Q: What is the target, and where is its site?

A: It is an ABM domain-containing protein from Spirosomataceae, possibly just one domain of it. The site spans a helical stretch and a neighboring strand.

Q: The binder is a nanobody, and both chains are numbered sequentially.

Target: MQKILALVHLKGSSLQHYDNFAKEQINAAKHLLSERLHHFVSIGEDEILIADVWKSAEVFSKYVDILMPLALQNGFTPKAEINNLNQEVS

Starting nanobody: QVQLVETGGGLVQAGGSLRLSCATSGFTSSIRREGWYRQAPGKERELVASITLGILILYADSVKGRFTISRDNAKNTISLEMNSLKPDDTAVYYCNIAELGPGGPENWGQGTQVTVSS

Structure prediction before any mutation:
């Protein structure tokens, strides 16, 4: 399966709202989190940037299905993009 | 009740183009993932393209650059423009809508056959 790099921008948030959202996503999507190989979060003044590596675009799509309603409920305006992960160097 | 009706399938030679359309009605939520799946004989159904409320557009690697998904909100239609068709694209294509959130229903169309001859 082709691994993907997902970039998610969450706008309209504060650190408190993100902590609640983060807890909700773990509970709601726990069955998919083994397919998320890397998860990086950058909390800025105007947006939160999430960079994930997923085993496949299909699994990421299932994750988005679960998380999009939760993000909207927490006052976020999400935008997402994905690309193939062509090289991974540690 | 959600209804999904696919049109536009048929027989086309390799390198040709087709445009599939899916007329949708009866859904009650604006928070939806809409898309196209396909199933070839002896294979599992696979995602071709999806669109989630302008937030995420996703294509299978095998169709990226050749297929384009779009949505017409005024007509409640989802379209798949298929260019540079290959024999491997031969399959039944299904329109799909998933209303998102816990317990949200997922609905499928009846399917439309696309056959690409060499």
């Amino acid at each position: 399966m082709q691994k993907i790099l997902a970039l998610v921008h969450l706008k309209g948030s504060s650190l408190q709202h993100y902590d609640n959202f983060a807890k909700e996503q773990i509970n709601a999507a726990k069955h998919l989190l083994s397919e998320r190989l890397h998860h990086f979060v950058s909390i800025g003044e105007d947006e939160i940037l999430i960079a994930d590596v997923w085993k496949s675009a299909e699994v990421f799509s299932k994750y988005v299905d679960i998380l999009m309603p939760l993000a909207l409920q927490n006052g976020f305006t999400p935008k997402a993009e994905i690309n193939n992960l062509n090289q991974e160097v540690s | 009740q959600v209804q999904l009706v696919e049109t536009g399938g048929g027989l086309v030679q390799a390198g040709g183009s087709l445009r599939l359309s899916c007329a949708t009605s009866g859904f009650t939520s604006s928070i939806r993932r809409e898309g196209w799946y396909r199933q070839a004989p002896g294979k599992e159904r696979e995602l071709v393209a999806s669109i989630t409320l302008g937030i995420l557009i996703l294509y299978a690697d095998s169709v990226k650059g050749r297929f384009t998904i779009s949505r017409d909100n005024a007509k409640n239609t989802i379209s798949l423009e298929m260019n540079s068709l290959k024999p491997d694209d031969t399959a039944v294509y299904y329109c799909n809508i998933a209303e998102l959130g816990p317990g949200g229903p997922e609905n499928w169309g009846q399917g439309t056959q696309v056959t690409v001859s060499s």

How are its mutants judged?

A: Each is compared with the parent, the best design so far. All structures and binding changes are computed predictions, not observations.

Q: What do glycine 54 to arginine and leucine 56 to arginine do in CDR2?

A: They are predicted to be deleterious, and no reliable pose emerges. Gly54 has no steady contact, but Leu56 lies against target Phe60, Val64 and Ile82. That greasy patch probably suits a charge poorly, though either edit could be responsible.

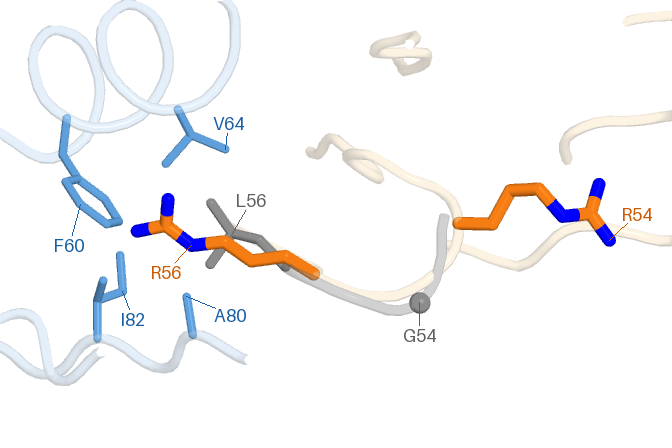
Arginines at 54 and 56, overlaid on the parent's pose near target Phe60, Val64 and Ile82, with old side chains gray, new ones orange and target residues blue. Throughout, dashed lines are the polar contacts of just the one model drawn; the text goes by what most predictions agree on, which may be fewer bonds.

Q: And isoleucine 55 to threonine, also in CDR2?

A: This is a better predicted binder and becomes the parent. Ile55 touches target Met68, Pro78 and Lys79 and makes a backbone hydrogen bond with Ala80; threonine keeps none of this. However, binder Leu47, Leu53 and Leu58 gain target Glu58, Leu72 and Phe60 respectively, while Leu56 loses Phe60. The binder may simply settle better.

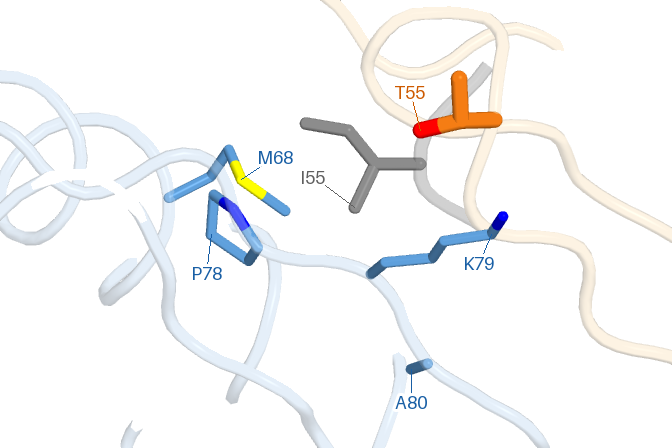
Isoleucine 55 to threonine, beside target Met68, Pro78, Lys79 and Ala80.

Q: In CDR3, what about leucine 100 to valine with glutamate 106 to aspartate?

A: The pair is computed to be strongly unfavorable, leaving the pose uncertain. Both side chains shorten, but only Leu100 has steady contacts to lose, with target Asp65 and Pro69.

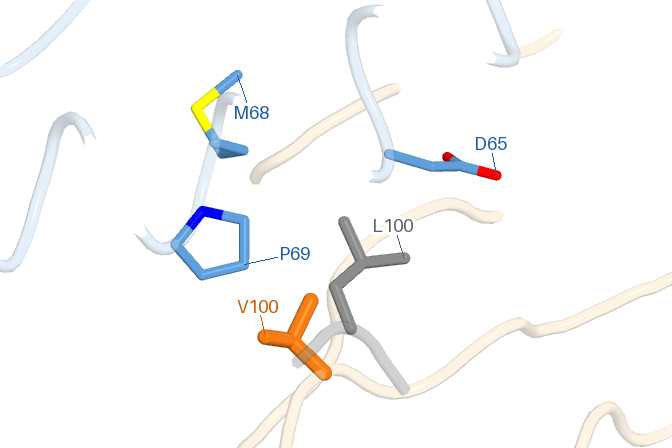
Leucine 100 to valine, overlaid on the parent's pose near target Asp65, Met68 and Pro69.

Q: And leucine 100 to valine alone?

A: It too is predicted to be very harmful, with no dependable pose, so the edit at 106 is not needed for the loss. In this parent's loop, valine may not reach the helix as leucine does.

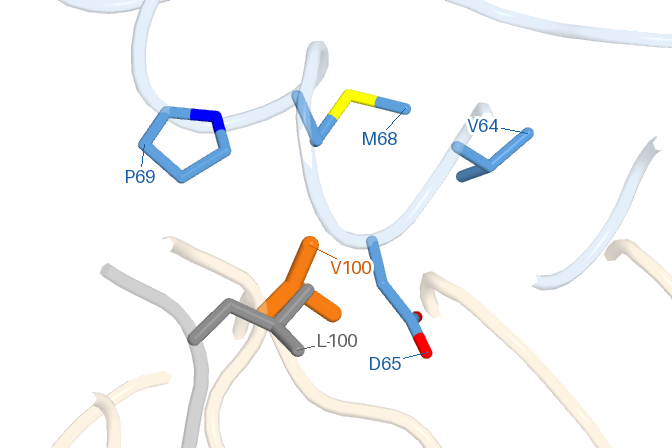
Leucine 100 to valine, with target Val64, Asp65, Met68 and Pro69.

Q: How does proline 102 to valine fare in CDR3?

A: It is predicted to destabilize the complex. Neither residue steadily touches the target, but binder Glu106 now approaches target Asp65. Removing proline's constraint may let the loop bring these negative charges together.

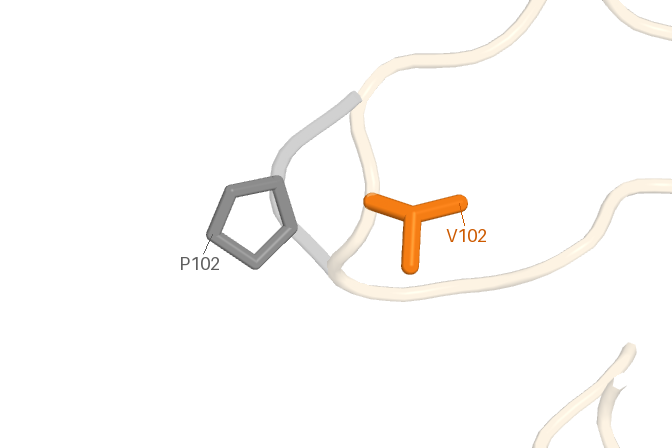
Proline 102 to valine, with no target residue close enough to draw.

Q: What about isoleucine 31 to tryptophan in CDR1?

A: That mutant is a far poorer predicted binder and cannot be placed reliably. Ile31 rests on target Leu72, where a large indole ring may not fit.

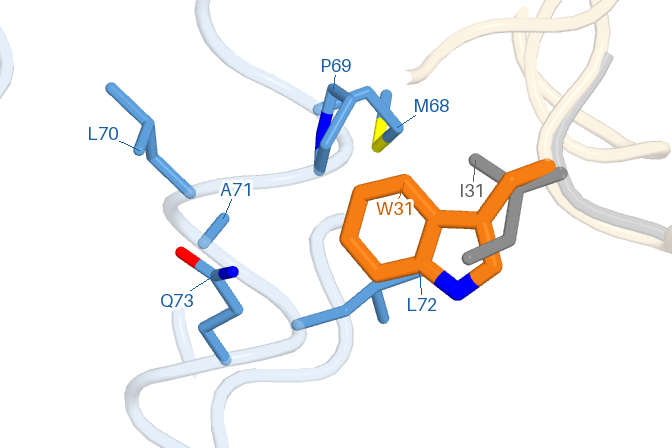
Isoleucine 31 to tryptophan, overlaid on the parent's pose near target Met68, Pro69 and Leu72.

Q: Suppose we combine leucine 58 to phenylalanine in CDR2 with glycine 101 to lysine in CDR3?

A: The combination is predicted to be highly deleterious, with no settled pose. Leu58 sits against target Phe60, Ser61 and Ile82, while Gly101 grazes Pro69. Added bulk could crowd either spot.

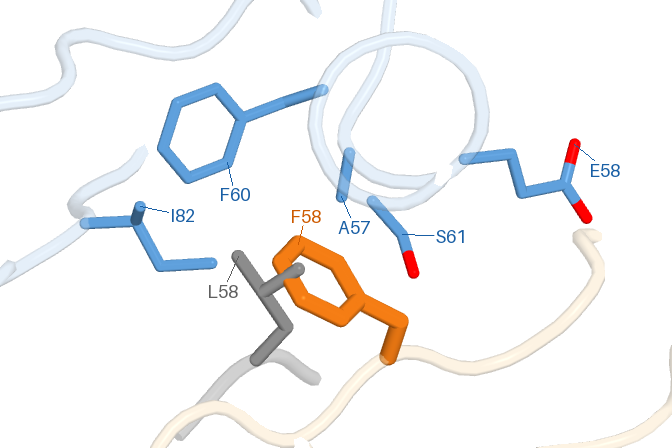
Leucine 58 to phenylalanine, among target Ala57, Phe60, Ser61 and Ile82.

Q: What does threonine 52 to proline do?

A: It is computed to be very unfavorable, and the pose becomes doubtful. Thr52 lies against target Val64 and Met68. Proline removes a backbone hydrogen bond donor and may distort CDR2.

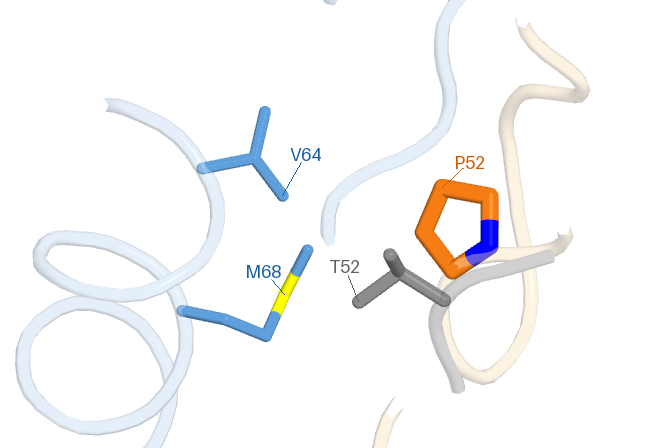
Threonine 52 to proline, overlaid on the parent's pose near target Val64 and Met68.

Q: What if leucine 100 to valine and proline 102 to valine come together?

A: Together they are predicted to be beneficial, and both carry forward. The pose shifts, and neither valine steadily touches the target. Binder Arg32 gains target Asp65, Leu53 gains Pro69 and Leu56 gains Met68, while Ile31 leaves Leu72 and Leu58 leaves Ser61 and Ile82. Each edit alone is predicted to be harmful, so the pair probably permits an arrangement that neither allows separately.

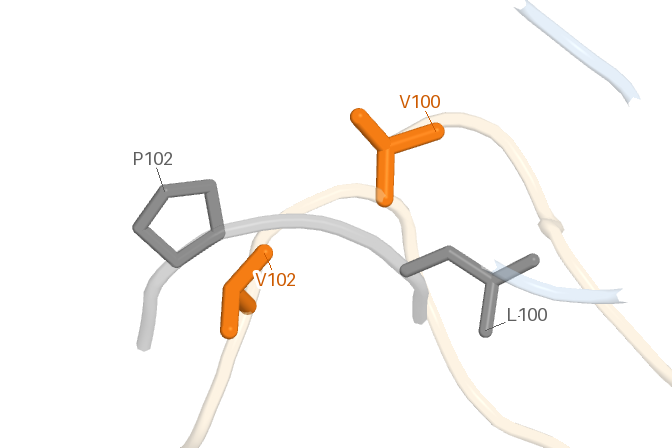
The valine edits at 100 and 102, with the old binder overlaid on the new pose and no target residue close enough to draw.

Q: Next, arginine 33 to tyrosine in CDR1 with leucine 56 to alanine?

A: They are predicted to destabilize the complex greatly, and no convincing pose remains. Tyrosine cannot replace Arg33's salt bridge to target Asp65. Alanine is probably too small to cover target Val64, Met68, Pro78 and Ala80 as Leu56 does. Either loss might suffice.

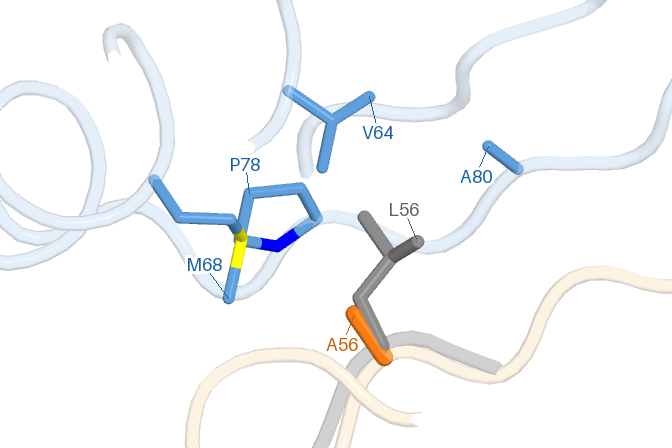
Leucine 56 to alanine, overlaid on the parent's pose near target Val64, Met68, Pro78 and Ala80.

Q: And leucine 58 to isoleucine with valine 100 to isoleucine?

A: This is a much poorer predicted binder. Position 58 keeps target Phe60 and trades Ala80 for Ile82, while Ile100 reaches Asp65 and binder Arg33 gains Ser61. However, binder Leu47 loses a backbone hydrogen bond to target Glu58, Leu56 loses Val64 and Arg32 loses Asp65. Those losses may outweigh the gains.

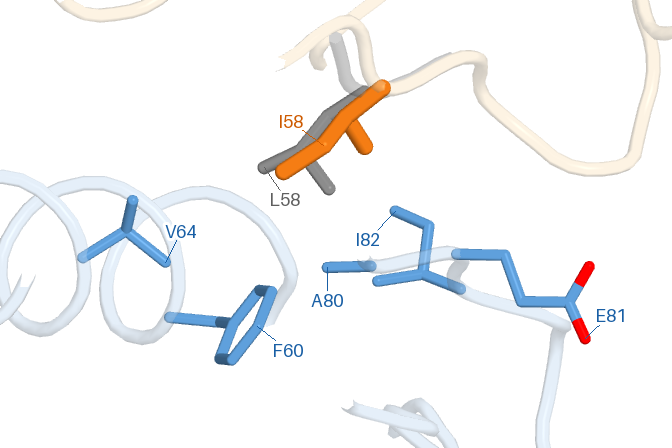
Leucine 58 to isoleucine, near target Phe60, Ala80 and Ile82.

Q: What about serine 50 to asparagine with leucine 56 to tyrosine, both in CDR2?

A: They are predicted to be very harmful, with no trustworthy pose. Ser50 only brushes target Ser61, whereas Leu56 nestles between the helix and strand. Tyrosine may be too bulky there, though asparagine could contribute.

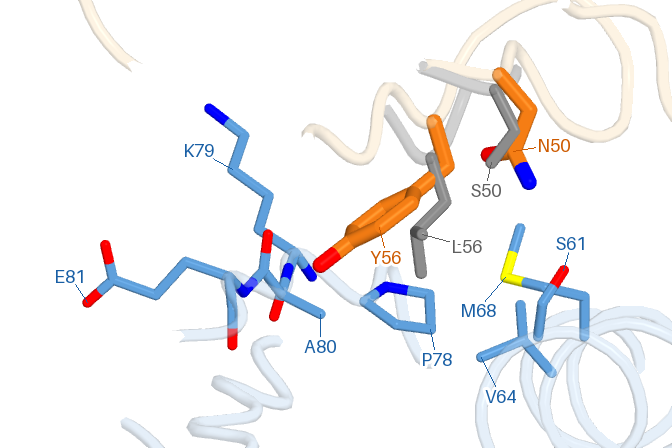
Tyrosine 56 and asparagine 50, overlaid on the parent's pose near target Ser61, Val64, Met68 and Ala80.

Q: In CDR1, how do isoleucine 31 to serine and arginine 32 to phenylalanine fare?

A: They are predicted to be helpful, giving a new parent. Neither new residue steadily touches the target, and Arg32's contact with target Asp65 disappears. Instead, binder Val100 meets Asp65 and Pro69, and Gly101 forms a backbone-to-backbone hydrogen bond with Asp65. The benefit seems indirect and cannot be assigned to either edit.

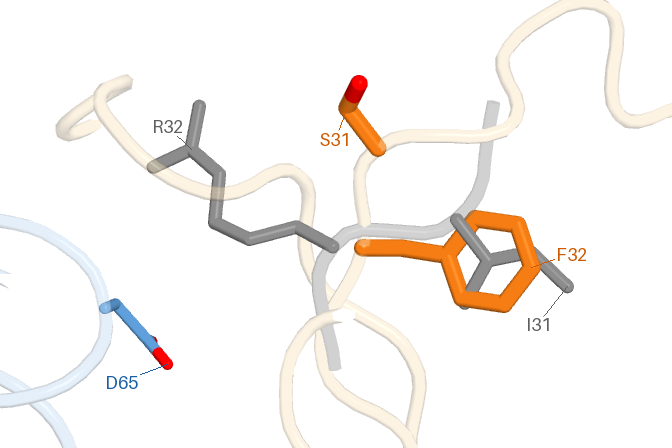
Isoleucine 31 to serine and arginine 32 to phenylalanine, with target Asp65.

Q: What about leucine 58 to isoleucine with glycine 101 to lysine?

A: The pair is computed to be unfavorable. Ile58 again trades target Ala80 for Ile82, and Lys101 lacks glycine's hydrogen bond with Asp65. Binder Leu56 slips from target Val64 and Pro78 toward Lys79. Both mutants containing Ile58 lose that Val64 contact, hinting that its branching disturbs nearby packing.

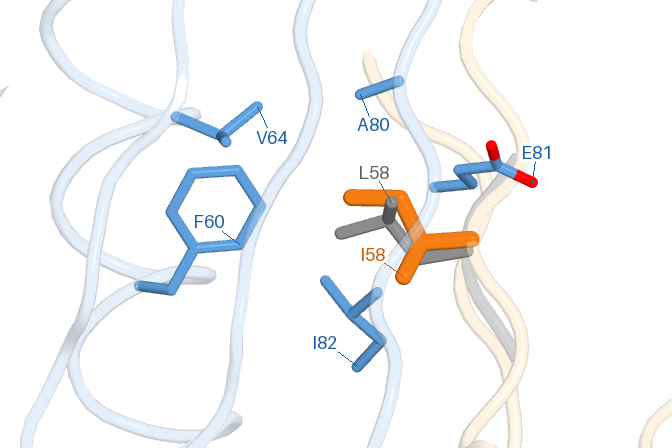
Leucine 58 to isoleucine, beside target Phe60, Val64, Ala80 and Ile82.

Q: And arginine 33 to methionine with tyrosine 59 to asparagine in CDR2?

A: This mutant is predicted to be severely deleterious and has no clear pose. Tyr59 merely skims target Ile82, so the lost salt bridge between Arg33 and target Asp65 is the likelier cause, although it is not isolated.

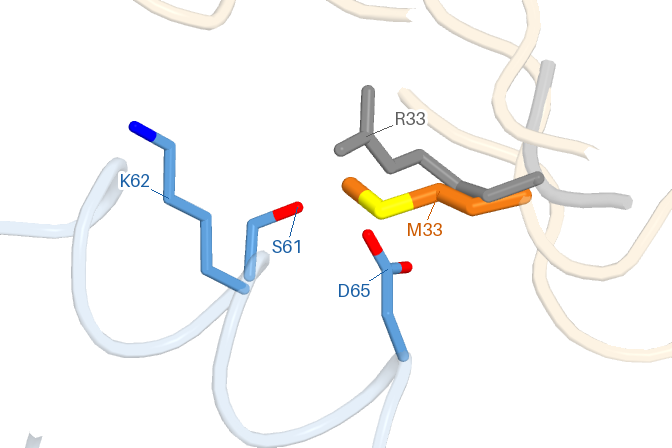
Arginine 33 to methionine, overlaid on the parent's pose near target Ser61, Lys62 and Asp65.

Q: What does leucine 56 to methionine do?

A: It is predicted to be neutral, so the parent stays. Methionine keeps target Met68, Pro78 and Ala80 and exchanges Val64 for Lys79, while binder Val100 loses Pro69. A flexible hydrophobic chain of similar size apparently serves about as well.

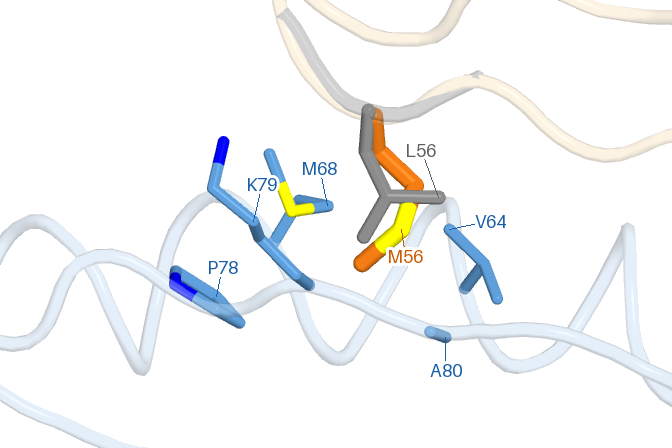
Leucine 56 to methionine, among target Val64, Met68, Pro78, Lys79 and Ala80.

Q: And threonine 52 to isoleucine?

A: This is a poorer predicted binder. Isoleucine still touches target Val64 and Met68, but binder Leu56 moves from Val64 and Pro78 toward Lys79. The larger side chain may nudge it aside.

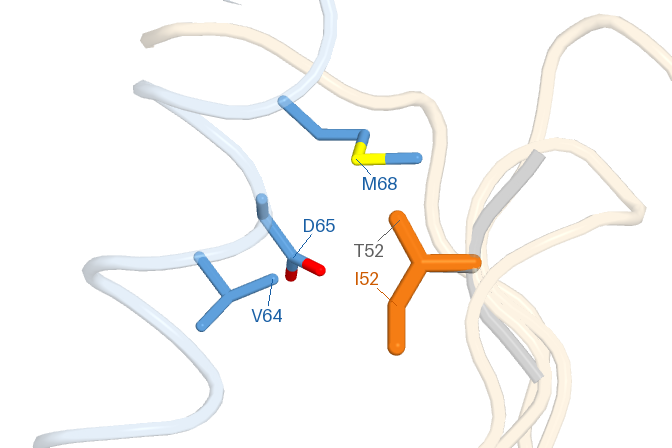
Threonine 52 to isoleucine, beside target Val64, Asp65 and Met68.

Q: What about leucine 53 to valine with tyrosine 59 to leucine, in CDR2?

A: They are predicted to be harmless but bring no gain, so neither is kept. Val53 retains target Met68 and loses Pro69, Leu59 skims Ile82 as tyrosine does, and binder Leu58 gains target Ser61. Both positions seem to have some latitude.

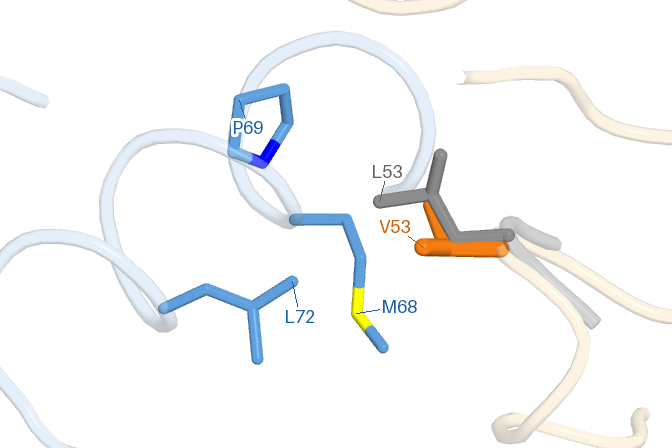
Leucine 53 to valine, near target Met68, Pro69 and Leu72.

Q: How does valine 100 to tryptophan fare?

A: It is predicted to destabilize the complex sharply, leaving no reliable pose. Val100 sits against target Asp65 and Pro69, where tryptophan probably finds too little room.

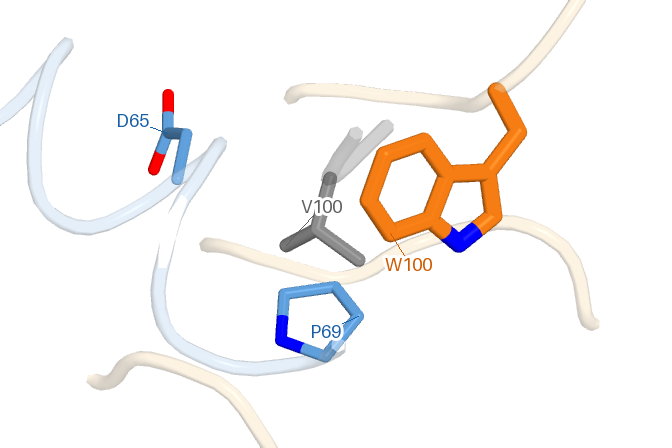
Valine 100 to tryptophan, overlaid on the parent's pose near target Asp65 and Pro69.

Q: Which design comes out best?

A: The one carrying Ser31, Phe32, Thr55, Val100 and Val102. It is a far better predicted binder than the start, with a confidently modelled interface.

Final nanobody: QVQLVETGGGLVQAGGSLRLSCATSGFTSSSFREGWYRQAPGKERELVASITLGTLILYADSVKGRFTISRDNAKNTISLEMNSLKPDDTAVYYCNIAEVGVGGPENWGQGTQVTVSS

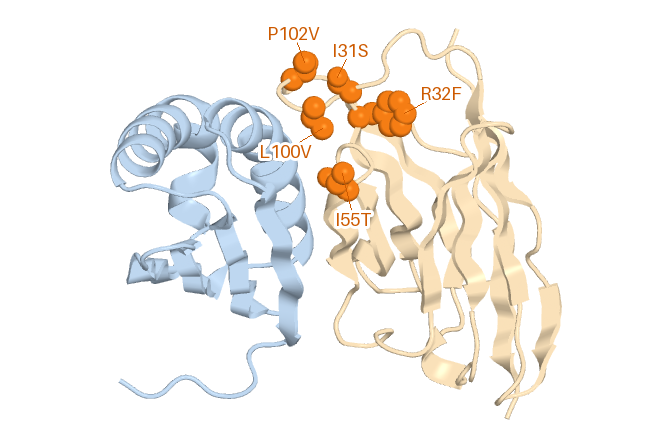
The final complex, with the target pale blue, the binder pale orange and side chains that differ from the start as orange spheres.

Q: So what does this target want from a binder?

A: The predictions favor a positive charge at binder position 33 to pair with target Asp65, and medium hydrophobic side chains in CDR2 to cover the helix and strand. That means leucine or methionine at 56 against target Met68, Pro78 and Ala80, leucine at 58 against Phe60, and leucine or perhaps valine at 53 against Met68. A compact threonine suits 52.

In CDR3, they favor Val100 paired with Val102, and glycine at 101 for its backbone bond to target Asp65. Framework contacts, never edited here, complete the interface: binder Leu47 hydrogen bonds with target Glu58, binder Asp61 with Asn84, and binder Lys64 with Ile82 and Asn83.

They disfavor tryptophan at 31 or 100 and proline or isoleucine at 52. Less certainly, since these edits come in pairs, they disfavor losing Arg33, replacing Leu58 or Gly101, and making 56 charged, tiny or aromatic. Residues with no steady contact also deserve attention, because the predicted gains seem to come from how the rest of the binder settles.